# A nanobody against a molybdopterin synthase sulfur carrier subunit

The surface this nanobody covers combines a short helix and its neighbouring loop, an exposed stretch of strands and turns, and the beginning of the C-terminal tail. It belongs to the molybdopterin synthase sulfur carrier subunit of a Schekmanbacteria bacterium.

Target: MTLKILYFAAIREKLGKKSEEITAREGETVGDLMKRLSEKYEIVAQMEKTLMVAVNKEYRDNSYLLKDGDEVALIPPVSGGQ

Starting nanobody: QVQLVESGGGLVQAGGSLRLSCAASGRTDSILAYGWFRQAPGKERDIVAAIDVENGGAYYADSVKGRFTISRDNAKNTVYLQMNSLKPEDTAVYYCNAEFKDSRTGEYLHSWGQGTQVTVSS

This is the structural model for those sequences.
């Protein structure tokens, strides 16, 4: 299956890319995808526990099953609260 | 430095609509993403919606999906929150947020507006 990954804000800037298409195995979860991206990109690994993940514009946790054509956004946290 | 000013809040009856605006000024070319947050009395400030400047991707909290829409006017450095089908539980102070890159340090920082009150009566 094919996923479209969108990198928000600081992640986009540090990676030097705004989006990417990734081939994924059937049955892959958000958590599995995040593990693969963390292995590929140091910035994702550094932020893995604090990134928010949205699938098709909805916030999802690591257990969410990905489907063919899903749009997955990696969104950096808002630090400092204020 | 990035400054944000919200407007468009007010009192509205349940089922009604409001459109919030957030005008950005200063170093607006350094802005990477905008967000809307809200804080109800006695609660923490929660994210409502966010939009990325480059890819235009947006996301919404579950509580507002299908009712609220975030959008941008690139030419005016303004982000909007269209709020439809308003409910009393949407009552809060709404804050605009921008993530930007500090040109001096290279750090990614956030700027906050002062907030605009939205009150939804039953």
């Amino acid at each position: 299956m094919t996923l479209k990954i969108l990198y928000f804000a600081a992640i986009r800037e540090k990676l030097g890319k705004k989006s990417e298409e990734i081939t994924a195995r059937e049955g892959e979860t958000v958590g599995d995808l995040m593990k693969r991206l963390s292995e590929k990109y140091e910035i994702v690994a550094q932020m893995e526990k604090t990134l928010m993940v949205a699938v098709n514009k909805e916030y999802r946790d690591n257990s969410y099953l990905l489907k063919d054509g899903d749009e997955v956004a990696l969104i950096p946290p808002v630090s400092g609260g204020q | 430095q990035v400054q944000l000013v919200e407007s468009g809040g007010g009192l509205v009856q349940a089922g009604g609509s409001l459109r919030l605006s957030c005008a950005a000024s200063g170093r607006t070319d350094s802005i990477l993403a905008y967000g809307w947050f809200r804080q109800a009395p006695g609660k923490e400030r929660d994210i409502v919606a966010a939009i990325d400047v480059e890819n235009g991707g947006a996301y919404y909290a579950d509580s507002v999906k299908g009712r609220f829409t975030i959008s941008r006017d690139n030419a005016k450095n303004t982000v909007y929150l269209q709020m439809n089908s308003l409910k009393p539980e949407d009552t809060a102070v709404y804050y605009c947020n921008a993530e930007f890159k500090d040109s001096r340090t290279g750090e990614y920082l956030h700027s906050w507006g002062q907030g605009t009150q939205v009150t939804v009566s039953s």

All structures and binding outcomes here come from modelled complexes, not from measurements. Numbering is sequential along each chain. Each step makes substitutions in the binder and is compared with the baseline, the best design so far.

## Step 1: E54->P

E54->P in CDR2 is predicted to destabilize the complex. The glutamate packs against target R12, whereas the proline variant has no reliable binding pose. Proline's ring may restrict the backbone in a way this loop cannot accommodate.

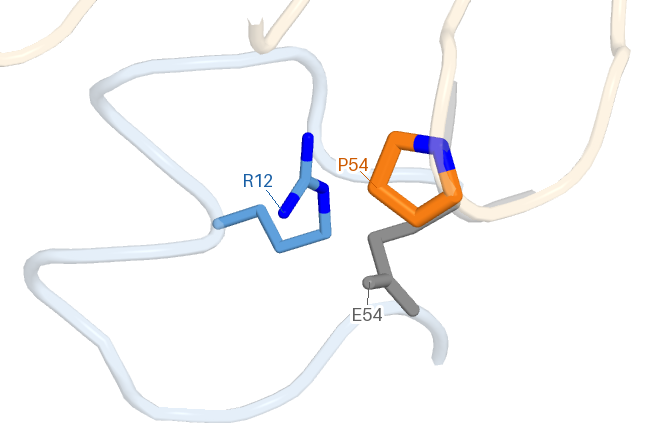
E54->P beside target R12, overlaid on the baseline pose, with the old side chain gray, the new one orange and target residues blue. Here and below, any dashes link polar atoms that lie close in one sampled model; the text follows the consensus of the predictions, so the two can differ.

## Step 2: D52->F and Y108->F

With D52->F in CDR2 and Y108->F in CDR3, the modelled interaction gets weaker. D52 packs on target F8, hydrogen-bonds to the A9 backbone and forms a salt bridge with R12. Binder Y108 lies against target helix residues A10, E13 and K14. The variant cannot be placed confidently, but losing aspartate's polar bonds seems more disruptive than losing tyrosine's hydroxyl.

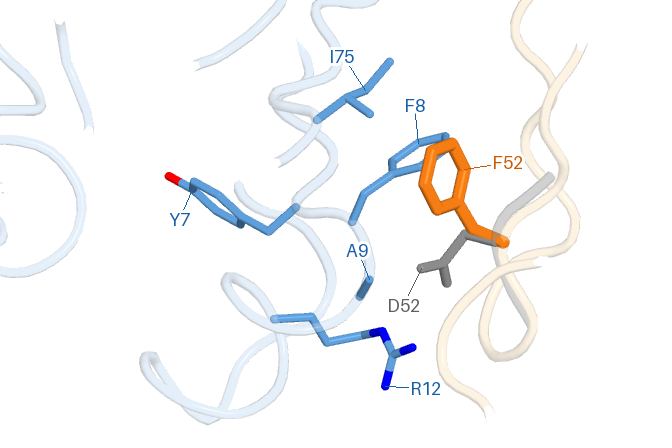
D52->F near target F8, A9 and R12, overlaid on the baseline pose.

## Step 3: L32->W and Y59->W

The pair L32->W and Y59->W comes out behind in the prediction. In CDR1, L32 packs on target A9 and E13 and makes a backbone hydrogen bond to R12. In CDR2, Y59 covers target A54, K57 and I75. No dependable pose emerges, and either tryptophan could be too bulky.

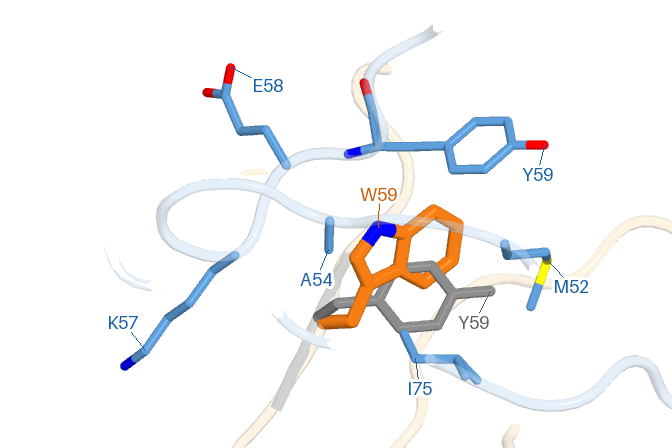
Y59->W near target A54, K57 and I75, overlaid on the baseline pose.

## Step 4: E54->G and Y59->M

Predicted binding is greatly improved by E54->G with Y59->M. Glycine only grazes target R12 and K18, while methionine keeps the tyrosine's partners and adds target F8, Y59 and A73. Binder N55 gains a hydrogen bond to the target K18 backbone, and binder E99 reaches target A9.

Glycine may let the loop settle while flexible methionine fits the largely nonpolar patch, though their contributions cannot be separated. Both enter the baseline.

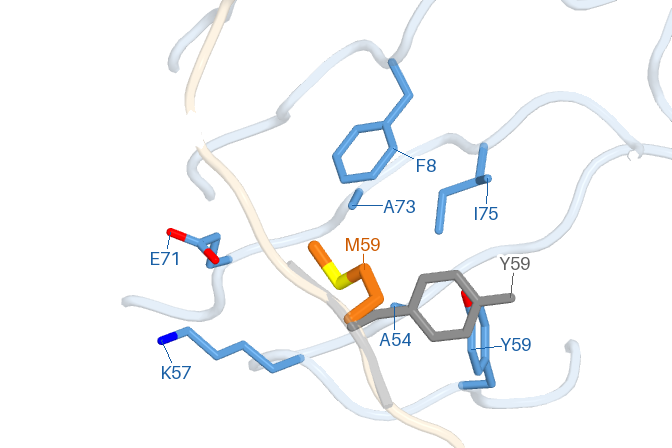
Y59->M among target F8, A54, K57, Y59, A73 and I75.

## Step 5: N55->W

N55->W in CDR2 weakens the modelled interaction. Asparagine packs on target L6 and hydrogen-bonds to the backbones of Y7 and K18. Tryptophan adds packing on F8 and K18 but loses the K18 hydrogen bond. Elsewhere, binder W112 gains target G81 and binder E99 loses target A9. A small polar group apparently serves better here than extra bulk.

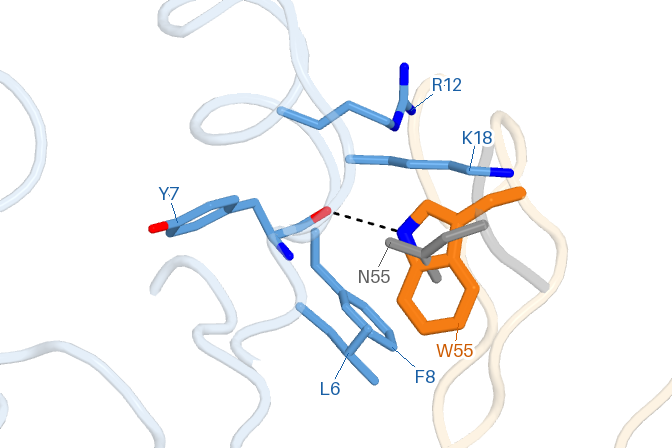
N55->W beside target L6, Y7, F8 and K18.

## Step 6: L32->P and G57->F

Together, L32->P and G57->F are predicted to destabilize the complex severely. The pose becomes uncertain. Proline may distort the backbone that bonds to target R12, and phenylalanine may not fit where CDR2's G57 skims target L6 and F8.

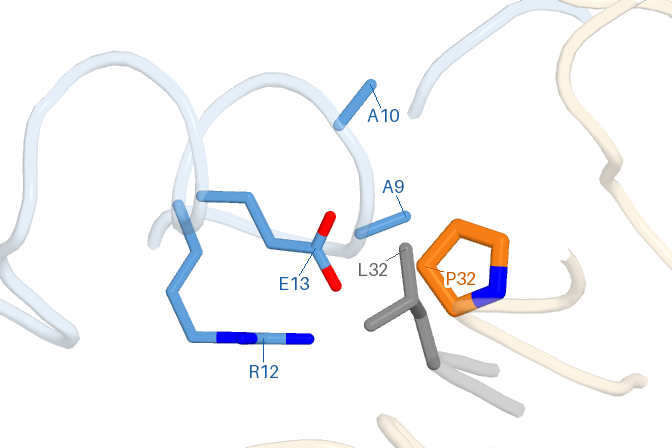
L32->P near target A9, A10, R12 and E13.

## Step 7: A58->V

A58->V in CDR2 comes out ahead in the prediction. Alanine hardly reaches target F8 and K57, whereas valine packs on K57, plausibly against the hydrocarbon part of the lysine. Binder I47 now meets target M52, and binder Y60 gains a backbone hydrogen bond with target Y59, although binder M59 loses target F8 and K57. Valine's preference for extended backbones may help this pairing. It joins the baseline.

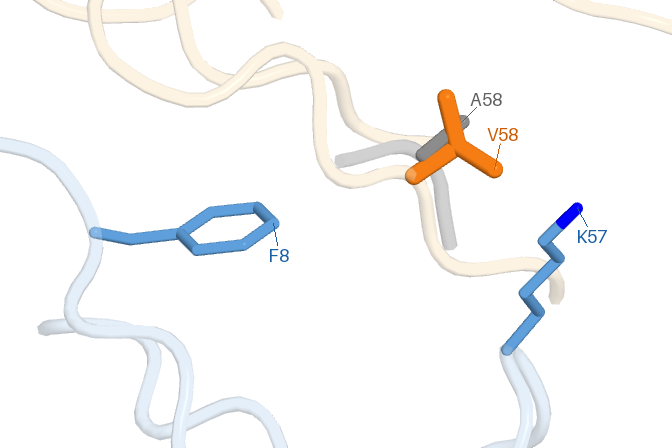
A58->V beside target F8 and K57.

## Step 8: L32->P and D52->E

Combining L32->P with D52->E sharply reduces predicted binding. No trustworthy pose results. Glutamate keeps the negative charge, but its extra length may misalign the bonds to target A9 and R12. Proline could also be responsible.

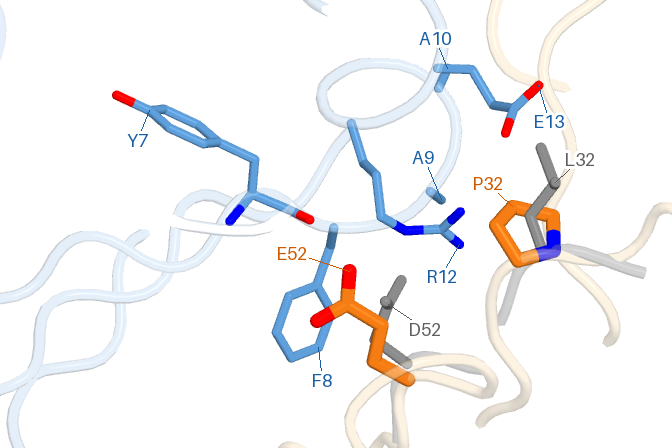
D52->E and L32->P near target F8, A9, R12 and E13, overlaid on the baseline pose.

## Step 9: L32->I and D52->E

L32->I with D52->E falls far behind in the prediction. Both substitutions are conservative, yet the binder's placement is again unresolved. The site around target A9 and R12 may demand exact shapes. The shared glutamate is a suspect, but it is never tested alone.

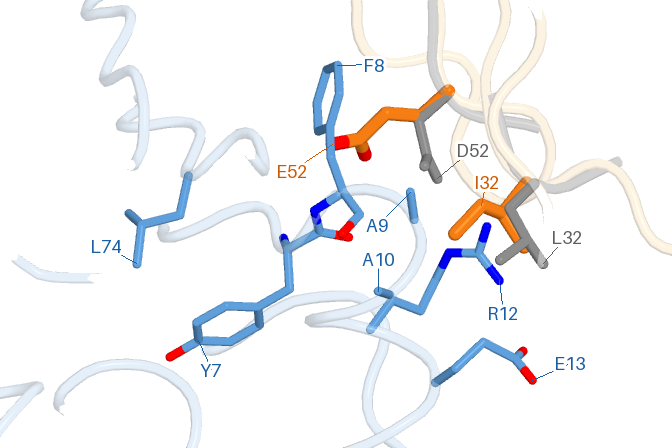
D52->E and L32->I near target F8, A9, R12 and E13, overlaid on the baseline pose.

## Step 10: D52->F and M59->L

The modelled interaction gets much weaker with D52->F and M59->L. Phenylalanine cannot form the salt bridge to target R12, and branched leucine may fit target A54 and I75 less well than methionine. Without a reliable pose, these remain guesses.

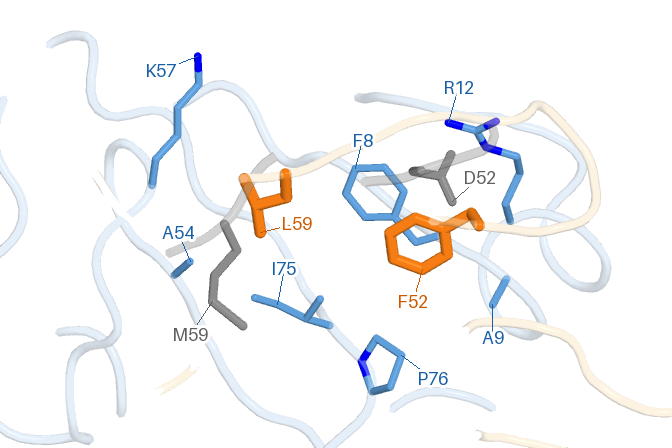
D52->F and M59->L near target F8, A9, R12, A54 and I75.

## Step 11: G57->V and N97->R

G57->V with N97->R greatly reduces predicted binding. Binder G57 only brushes target L6 and F8, and N97 in CDR3 only brushes V78. The variant has no convincing pose, so light contact need not mean spare room. As in step 6, losing glycine might also strain CDR2.

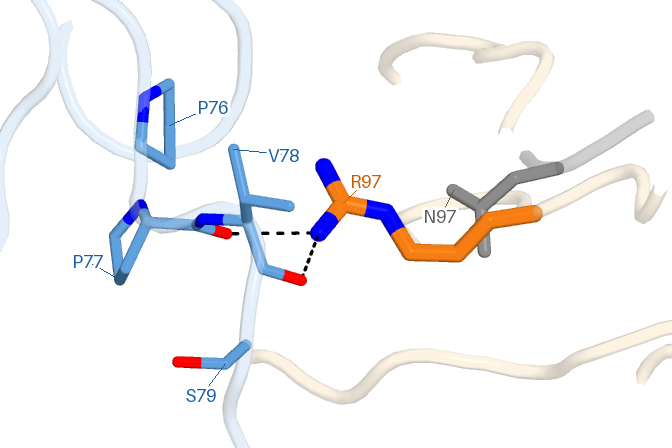
N97->R near target P76, P77, V78 and S79.

## Step 12: G54->L and E99->D

G54->L and E99->D are predicted to destabilize the complex strongly. In the current baseline, G54 makes a backbone hydrogen bond to target K18. Leucine instead packs on R12, and binder N55 loses its own K18 bond. In CDR3, the shorter aspartate still touches target A9 but drops glutamate's hydrogen bond to the A10 backbone. These lost bonds plausibly outweigh the new packing.

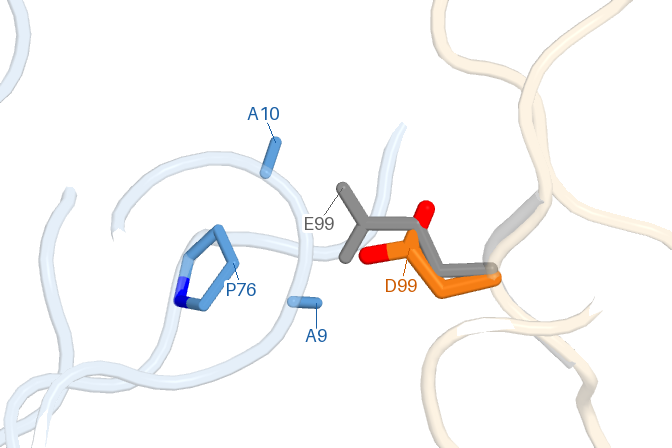
E99->D beside target A9, A10 and P76.

## Step 13: G54->E and M59->Y

Reversing step 4 with G54->E and M59->Y makes the modelled interaction far weaker. Glutamate trades the target K18 bond for packing on R12, while tyrosine covers target A54, Y59 and I75. Binder Y60 loses its backbone bond with target Y59, and binder E99 its bond to target A10. Glutamate, leucine and proline at 54 all appear in poorer designs, consistent with a preference for glycine.

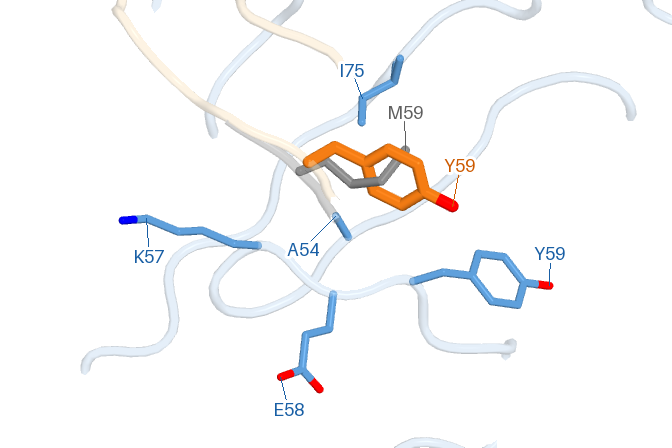
M59->Y near target A54, K57, Y59 and I75.

## Step 14: L32->D and V58->A

L32->D with V58->A comes out far behind in the prediction. The pose is uncertain. Aspartate would put a negative charge beside target E13 in place of nonpolar packing, and alanine undoes the favorable substitution against target K57.

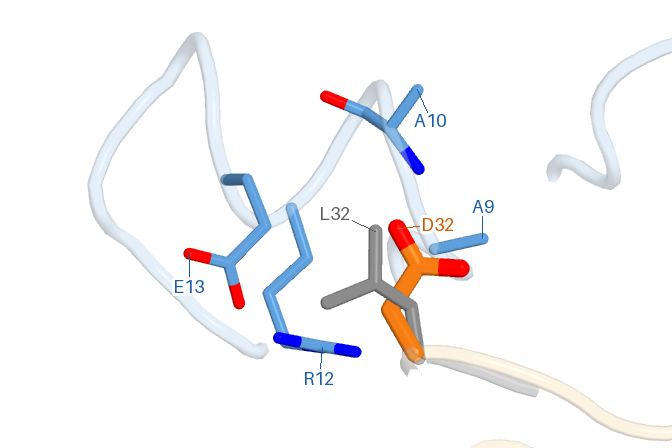
L32->D near target A9, A10, R12 and E13.

## Step 15: V53->L and V58->I

V53->L and V58->I, both in CDR2, are predicted to stabilize the complex. Position 53 still just grazes target R12, and position 58 still packs on K57, so the contacts do not explain the gain. The larger side chains may fill space better. Both are carried into the baseline.

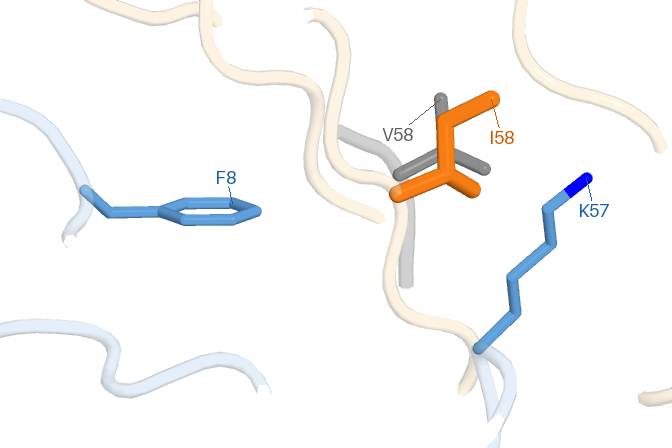
V58->I beside target F8 and K57.

## Step 16: Y108->K

Predicted binding drops steeply with Y108->K. Tyrosine spreads across target A10, E13 and K14, while the lysine variant finds no confident placement. Lysine could in principle pair with E13, but it lacks the broad ring and may be repelled by K14.

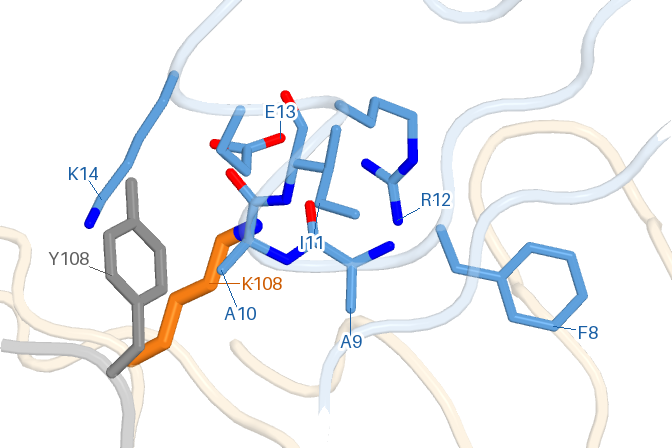
Y108->K near target A10, E13 and K14, overlaid on the baseline pose.

## Step 17: M59->E and E99->Y

M59->E with E99->Y leaves the modelled interaction much weaker. No reliable pose is found. Glutamate would bring charge onto the nonpolar patch at target A54 and I75, and tyrosine probably cannot reproduce E99's bond to the target A10 backbone.

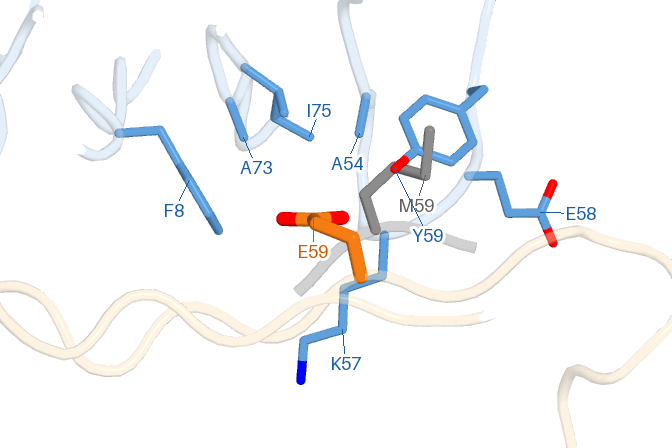
M59->E near target A54, K57, Y59 and I75.

## The final design

The best design is the baseline from step 15, carrying V53->L, E54->G, A58->I and Y59->M. Its interface is modelled with confidence, and its predicted binding is far better than that of the starting nanobody.

Final nanobody: QVQLVESGGGLVQAGGSLRLSCAASGRTDSILAYGWFRQAPGKERDIVAAIDLGNGGIMYADSVKGRFTISRDNAKNTVYLQMNSLKPEDTAVYYCNAEFKDSRTGEYLHSWGQGTQVTVSS

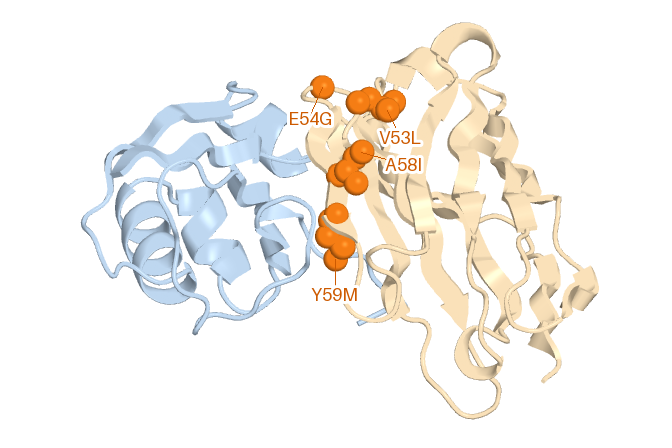
The final complex, with the target pale blue, the binder pale orange and side chains that differ from the start as orange spheres.

## What this target wants

Around the target helix, the predictions favor binder L32 against A9 and E13, a short acid at binder 52 for A9 and R12, and binder E99 reaching the A10 backbone. These preferences rest on paired substitutions. A single substitution supports tyrosine over lysine at binder 108, and another supports a small polar side chain at binder 55, which bonds to the target Y7 and K18 backbones.

Along the rest of CDR2, they favor glycine at 54, a branched nonpolar residue at 58 against target K57, and, together with that glycine, methionine at 59 over target A54, Y59 and I75. Binder Y60 pairs with the target backbone, I47 meets target M52, and K65 forms a salt bridge with target E58. Binder F37, H110 and W112 surround target V78. None of these supporting positions is varied.

The predictions argue against proline in the contact loops, charge on nonpolar patches, larger residues at binder 52, 55 or 57, and extra packing gained at the cost of hydrogen bonds to the target backbone.